Substitutions in a nanobody against a ribosomal subunit interface protein

The target is a ribosomal subunit interface protein from Actinomycetes.

Target sequence: MDIHIRTDNNVDITAQLRERIEGDVVNTLDRFSDHLTRLDVSFRNESAGRETADDIRCMVEARPAGQEPVTVTASTGRIATAFSEALNKLDTLLTHKFGRLDDKDSRETIRGR

Starting nanobody, numbered sequentially along the chain: QVQLVESGGGLVQAGGSLRLSCTASGRTSSLYLMAWFRQAPGKERDRVSAIFMRSGPTWYHDSVKGRFTISRDNAKNTVYLQMNSLKPEDTAVYYCAAAERLRSFGPKGFDYWGQGTQVTVSS

Modelled complex:
């Protein structure tokens, strides 16, 4: 699973925060890693224009092998919080999508993917 | 090349504590990530905790969060695992592992491995 992190619109991330994000992705989604080819994390400052608060938007796009991409978003006032919320949404969504990965039902062979 | 040596395993009663140590030697400046894994009999080797060597962020398996703490002493090239409130299900061989870059928190993501140290938690 390849992880790509990028920022738009006046959002900067430190090397430490980048490492935190990469590690959080791997730690949270490790059980899906055989099913995902790429994960894109992007941040956008949406404070431009009008009155703004809680305006860091994080979008996470996951690319399952051979399937349509899955996208989630979250917006808060801080980069780390926006990312954590988006990652949690994605974890929930992927759990529903691949909820049979650790299925104890012996009629299905779930190893090796 | 990097060599890893674990120590600190042993027998302890449920509710007790142990501290594991892993000392790295060789070309340690190339290490990006170190981790603790454990393997119980008949099971696959599971990640327990990981730490980034440069900036220090840490990760834990949910089953040990709040009970185990990974830490580092870069001056000694040593990583520790403080294990508190131990349970019988924590019984396993604990392995130290290191990687030169982040690929996965699974075993395939690590370039170097220690020999392992036994931790046994009696009920």
């Amino acid at each position: 699973m390849d992880i790509h992190i990028r920022t738009d619109n006046n959002v900067d991330i430190t090397a430490q925060l980048r490492e935190r994000i990469e590690g959080d992705v791997v730690n949270t989604l490790d059980r899906f890693s055989d099913h995902l080819t790429r994960l894109d994390v992007s941040f956008r400052n949406e404070s431009a224009g009008r009155e703004t608060a809680d305006d860091i938007r994080c979008m996470v796009e996951a690319r399952p092998a051979g399937q349509e991409p899955v996208t989630v978003t979250a917006s808060t006032g801080r980069i780390a919080t926006a990312f954590s919320e988006a990652l949690n949404k994605l974890d929930t969504l992927l759990t529903h999508k691949f909820g049979r990965l650790d299925d104890k039902d012996s009629r299905e062979t779930i190893r090796g993917r | 090349q990097v060599q890893l040596v674990e120590s600190g395993g042993g027998l302890v009663q449920a509710g007790g504590s142990l501290r594991l140590s892993c000392t790295a030697s060789g070309r340690t400046s190339s290490l990006y990530l170190m981790a603790w894994f454990r393997q119980a009999p008949g099971k696959e080797r599971d990640r327990v905790s990981a730490i980034f060597m440069r900036s220090g962020p840490t990760w834990y398996h949910d089953s040990v969060k709040g009970r185990f703490t990974i830490s580092r002493d870069n001056a000694k090239n040593t990583v520790y695992l403080q294990m508190n409130s131990l349970k019988p299900e924590d019984t396993a061989v604990y392995y130290c592992a290191a990687a030169e870059r982040l690929r996965s928190f699974g075993p395939k993501g690590f370039d170097y491995w220690g020999q392992g140290t036994q931790v046994t938690v009696s009920s």

All structures here are computed rather than measured, as is every verdict on whether a change strengthens, weakens or maintains binding.

Step 1 makes P57->R/G106->S. In the nanobody's CDR2, P57 rests against target R20, while G106 in CDR3 has no lasting contact. Predicted binding is improved, and this variant becomes the template, the design on which further substitutions are made. The nanobody shifts, and R57 forms a salt bridge with target D24, lies against G23 and D24, and hydrogen-bonds to the backbone of R20. New hydrogen bonds also link nanobody R47, R103 and S104 to target S33, I3 and D2, respectively. A long, positive side chain reaching an acidic residue is a likely reason for the gain, though neither substitution is tested alone.

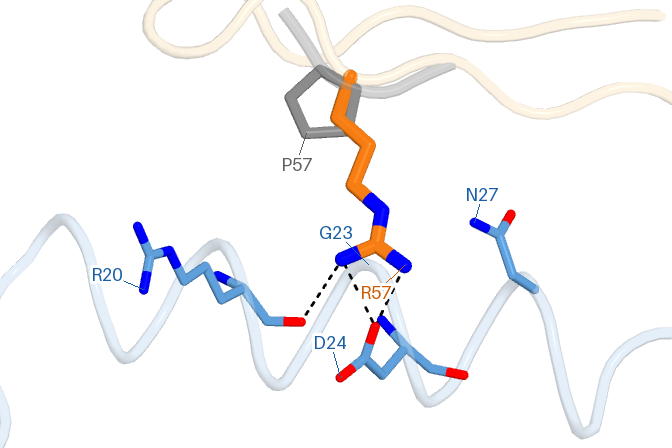
P57->R near target R20, G23, D24 and N27, with the old nanobody laid onto the new pose, the old side chain gray, the new one orange and target residues blue. Dashes in these pictures mark polar contacts in a single prediction; only those that persist from model to model count as bonds in the text.

Step 2 tries R57->H/W59->M. R57 holds the salt bridge to target D24, and its CDR2 neighbor W59 covers V26, N27 and D30 on the target helix. Predicted binding is greatly reduced, so the template stays. In a shifted pose, H57 touches only target R20 and M59 meets G23 and N27, while the hydrogen bonds to target S33 and I3 disappear. Histidine probably lacks the reach and charge of arginine, and methionine the broad face of tryptophan.

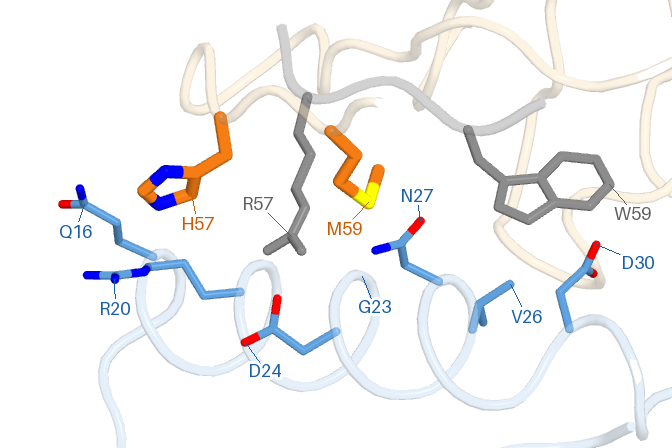
R57->H/W59->M beside target R20, G23, D24, V26, N27 and D30.

Step 3 turns to CDR3 with L102->R/F105->L. L102 sits against target I3 and E22, and F105 against target V26. The pair sharply reduces predicted binding and is discarded. The variant cannot be placed reliably on the target, so its contacts are unknown. Putting a charge at one hydrophobic position while shrinking the other may undermine the loop's packing.

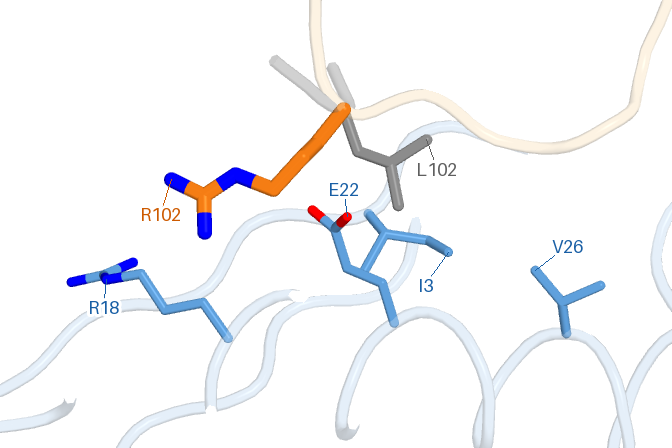
L102->R with target I3, R18, E22 and V26.

Step 4 combines L31->I/A99->V/D111->E, the first in CDR1 and the others in CDR3. None of the old residues touches the target consistently. Predicted binding improves, and all three substitutions enter the template. The new residues make no regular contact either, and nanobody L102 loses its contact with target I3, so the interface does not explain the gain. An effect on loop shape is possible.

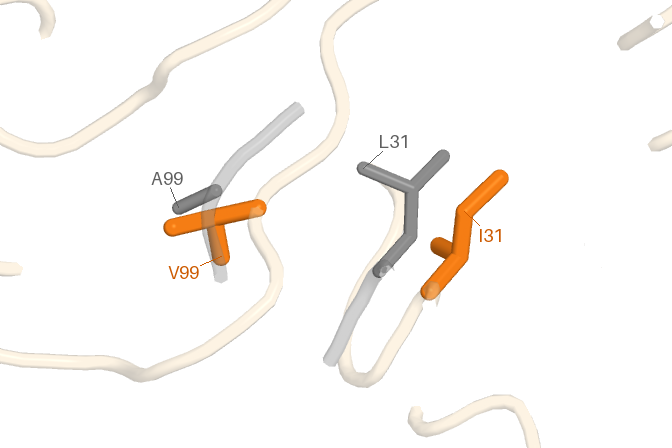
L31->I/A99->V, with no target residue near enough to draw.

Step 5 introduces T58->P/P107->E. T58 in CDR2 only grazes target N27, and P107 in CDR3 has no stable partner on the target. The result is improved predicted binding, and both substitutions are carried forward. P58 still just brushes N27, and E107 makes no lasting contact. The contacts offer no explanation, although adding a proline to one loop and removing one from another could alter the conformations they prefer.

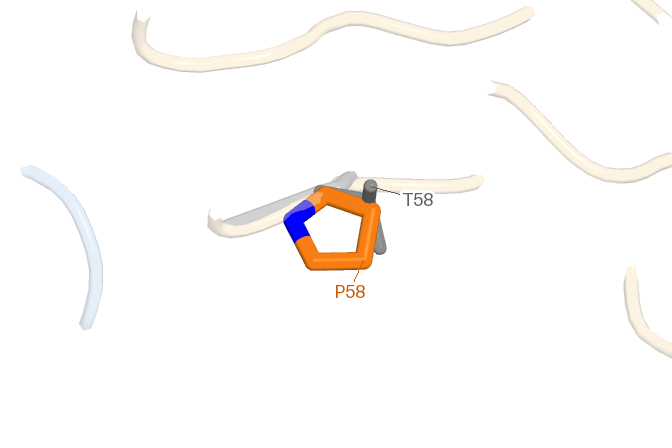
T58->P, with no target residue within drawing range.

Step 6 tests R57->P/W59->H. R57 engages target R20, G23 and D24, while W59 covers target V26, N27 and D30 and, in this template, hydrogen-bonds to the V26 backbone. Predicted binding is strongly reduced, and the template is kept. No dependable model of the complex emerges. Proline cannot form the salt bridge and histidine offers a smaller ring, so both may loosen the hold on the helix.

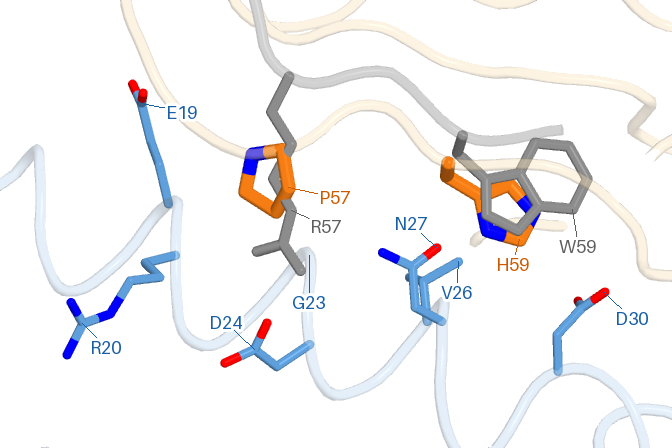
R57->P/W59->H facing target R20, G23, D24, V26, N27 and D30.

Step 7 exchanges aromatic residues through Y32->F/W59->F. Y32 in CDR1 lies against target E19 and E22 and hydrogen-bonds to E22, while W59 bonds to the backbone of target V26. Predicted binding is much reduced, and the variant is set aside. Its position on the target is uncertain. Phenylalanine has neither the tyrosine hydroxyl nor the tryptophan ring NH, which suggests that a ring alone is not enough at one or both sites.

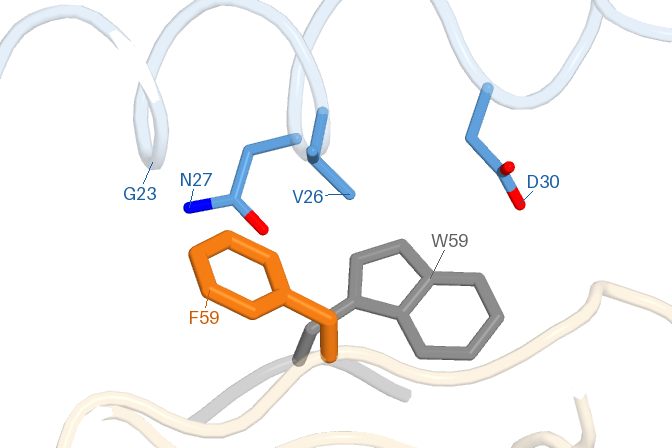
W59->F next to target G23, V26, N27 and D30.

Step 8 applies Y32->N/R57->K/W59->S to residues that together contact the target helix from E19 to D30. A large reduction in predicted binding follows, leaving the template as it is. There is no trustworthy pose to inspect. Lysine keeps the positive charge, but it may not reproduce arginine's hydrogen bonds, and two small polar residues probably cannot fill the space left by the rings.

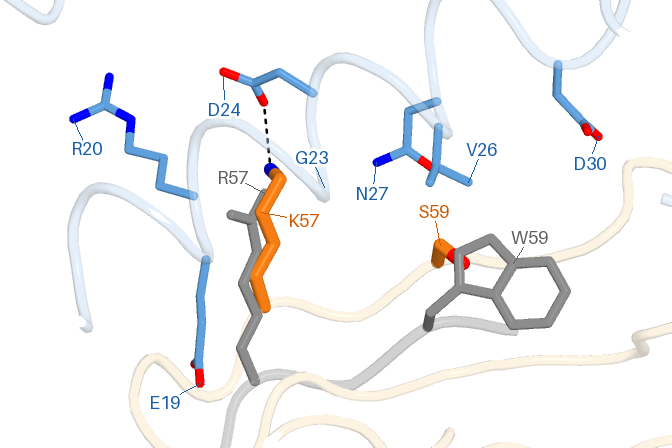
R57->K/W59->S alongside target R20, G23, D24, V26, N27 and D30.

Step 9 makes F52->Y/R103->T. F52 in CDR2 rests on target E19 and G23, and R103 in CDR3 pairs backbone to backbone with I3 in a target strand. Predicted binding is greatly reduced, and neither substitution is kept. T103 preserves the backbone bond, while Y52 leaves G23 and hydrogen-bonds to target E22. CDR3 gains contacts, but nanobody R57 no longer presses against target G23 and D24. The added hydroxyl may disturb the close fit around the glycine, though the threonine could also contribute. Extra contacts do not necessarily make a better interface.

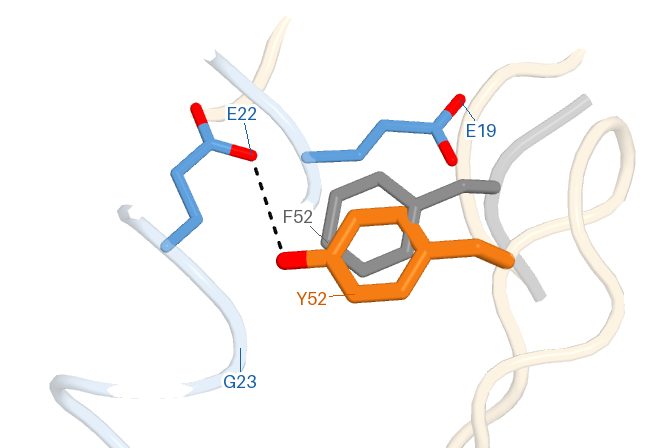
F52->Y with target E19, E22 and G23.

Step 10 pairs F52->L/R54->K in CDR2, where F52 meets target E19 and G23 and R54 leans on target Q16. This reduces predicted binding severely, and the template stands. The complex cannot be modelled with confidence. Leucine may be a poor replacement for a flat ring over the surface that glycine leaves open, but its effect cannot be separated from that of the lysine.

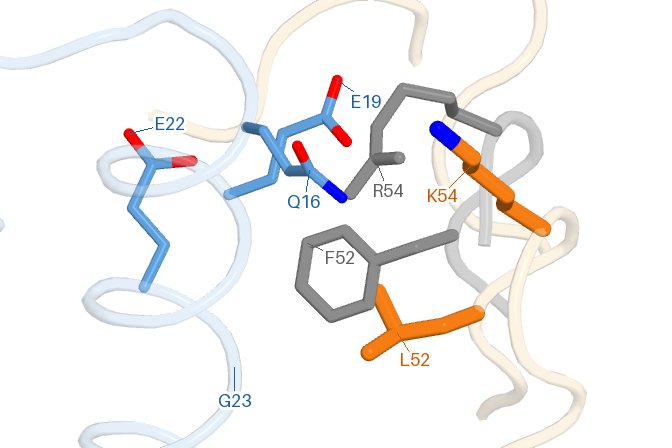
F52->L/R54->K near target Q16, E19, E22 and G23.

Step 11 tries F52->I/F105->Y. F52 contacts target E19 and G23, while F105 lies against target V26 and D30 and shares a backbone hydrogen bond with target M1. Predicted binding is heavily reduced, so the variant is dropped. No clear binding arrangement is found. Branched isoleucine may fit the helix poorly, and a tyrosine hydroxyl may be hard to accommodate near V26.

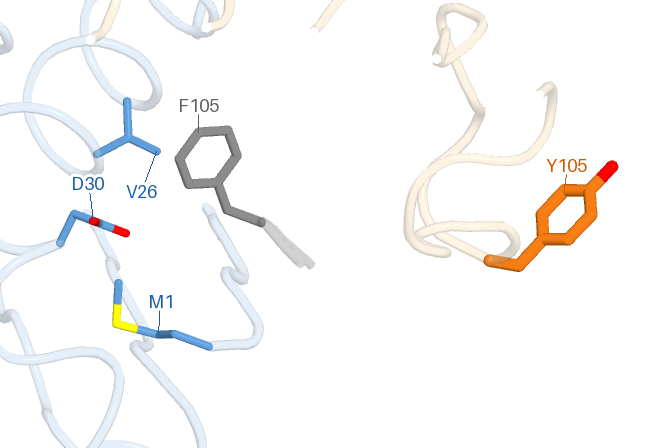
F105->Y with target M1, V26 and D30, the variant laid onto the template's pose.

Step 12 introduces R57->I/P58->F. R57 bridges to target D24, and P58 only skims target N27. Predicted binding is reduced, though less steeply than in the preceding step, and the template is retained. I57 touches only target R20, the F58 backbone bonds to N27, and nanobody S104 and K108 lose their contacts with target D2. Giving up polar interactions with both aspartates probably outweighs what is gained.

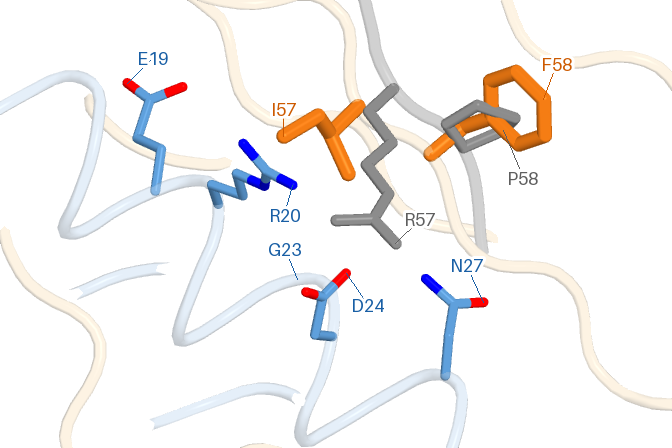
R57->I/P58->F beside target E19, R20, G23, D24 and N27.

Step 13 tests S55->A/R103->K. S55 in CDR2 hydrogen-bonds to target E19, and R103 makes its backbone bond to target I3. Predicted binding is essentially unchanged, and the template is not replaced. A55 bonds to E19 through its backbone, and K103 keeps the pairing with I3. Bonds made by the main chain likely leave some freedom in the choice of side chain.

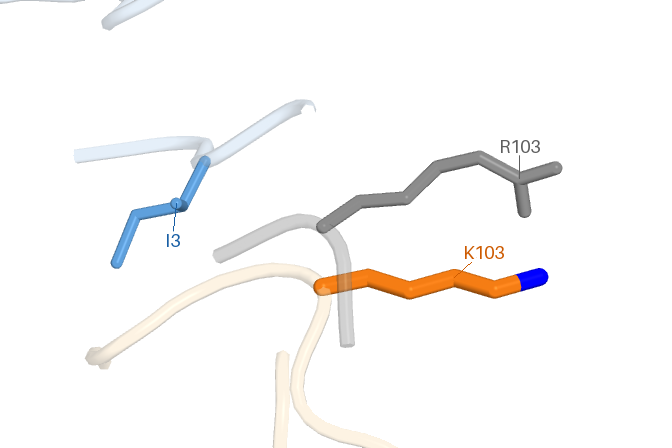
R103->K next to target I3.

Step 14 combines R54->I/W59->Y/K108->Y. R54 touches target Q16, W59 covers target V26, N27 and D30, and K108 in CDR3 forms a salt bridge with target D2. Together the substitutions greatly reduce predicted binding, and none is adopted. The pose is too uncertain to read. Removing two positive charges opposite a largely acidic surface could be costly, as could replacing the tryptophan.

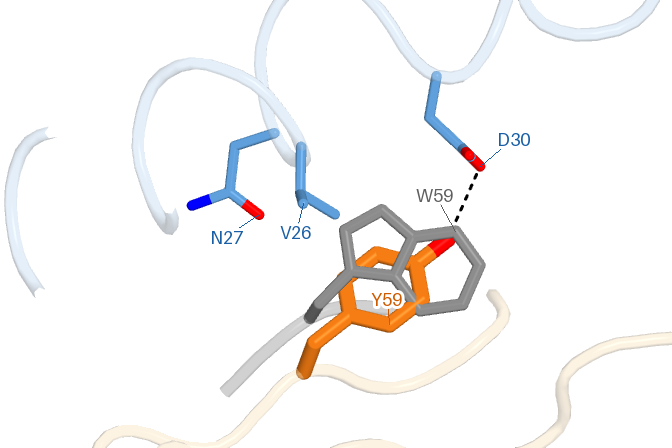
W59->Y facing target V26, N27 and D30.

Step 15 restores two starting residues with R57->P/E111->D. R57 contacts target R20, G23 and D24, whereas E111 has no steady partner. Predicted binding is sharply reduced, so the template keeps R57 and E111. P57 touches only G23, leaving no salt bridge to D24, and nanobody R47 and R54 lose their contacts with target S33 and Q16, respectively. This mirrors step 1 and supports a role for the arginine, although position 111 may also matter.

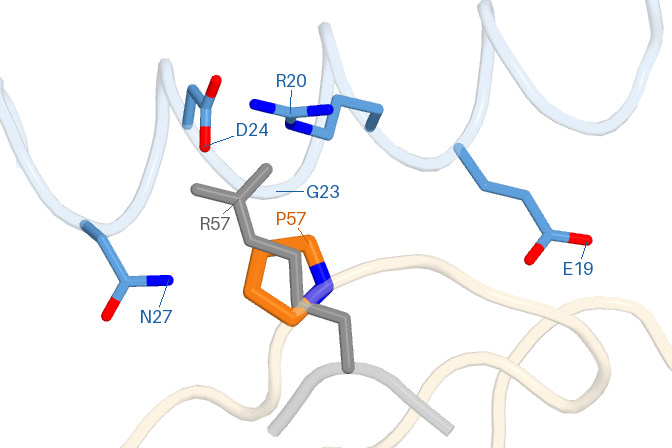
R57->P near target E19, R20, G23, D24 and N27, the old nanobody laid onto the new pose.

Step 16 makes R57->Q/S104->H. R57 pairs with target D24, and S104 in CDR3 touches and hydrogen-bonds to target D2. Predicted binding is strongly reduced, and the variant is not kept. H104 retains the contacts with D2, while Q57 meets target G23 and hydrogen-bonds to D24 without a salt bridge. The bonds from nanobody R47, F105 and K108 to target S33, M1 and D2, respectively, are lost. A neutral hydrogen bond may be a weak replacement for a charge pair, and the bulkier histidine may displace its neighbors.

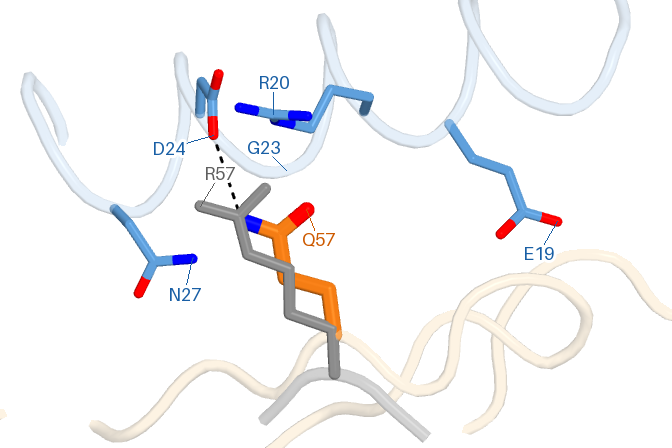
R57->Q with target E19, R20, G23, D24 and N27.

The best design overall is the template from step 5, carrying L31->I/P57->R/T58->P/A99->V/G106->S/P107->E/D111->E. Its predicted binding is greatly improved over the start, and its interface is modelled with confidence.

Final nanobody: QVQLVESGGGLVQAGGSLRLSCTASGRTSSIYLMAWFRQAPGKERDRVSAIFMRSGRPWYHDSVKGRFTISRDNAKNTVYLQMNSLKPEDTAVYYCAAVERLRSFSEKGFEYWGQGTQVTVSS

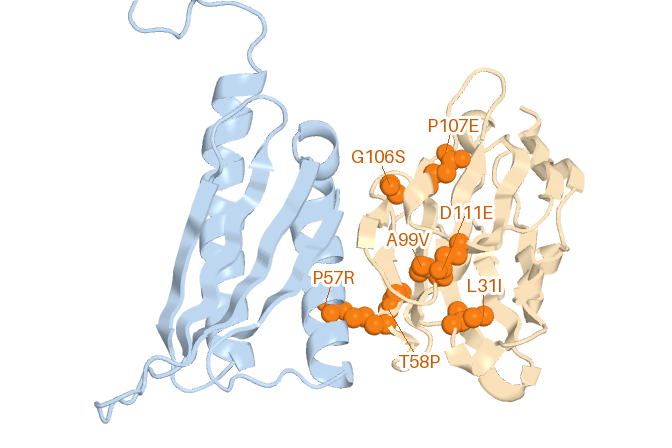
The whole final complex, with the target pale blue, the nanobody pale orange and the side chains that differ from the start as orange spheres.

The predictions favor a nanobody that covers the target's acidic helix with aromatic rings and well-placed positive charges. Arginine at 57 pairs with target D24, and framework R47 reaches target D30 and S33. Tyrosine at 32 bonds to target E22, phenylalanine at 52 lies over target E19 and G23, and tryptophan at 59 and phenylalanine at 105 share target V26 and D30. Along the target's N-terminal segment, the models favor backbone pairing from nanobody positions 103 and 105, with a small polar residue at 104 and a lysine at 108 engaging target D2.

The predictions argue against removing the charge at 57, shrinking the aromatic residues, or adding hydroxyls at 52 and 105, with the caution that each was tested alongside other substitutions. They tolerate alanine at 55 together with lysine at 103. Beyond that, they favor keeping the contact residues intact and varying loop positions that have little or no contact with the target.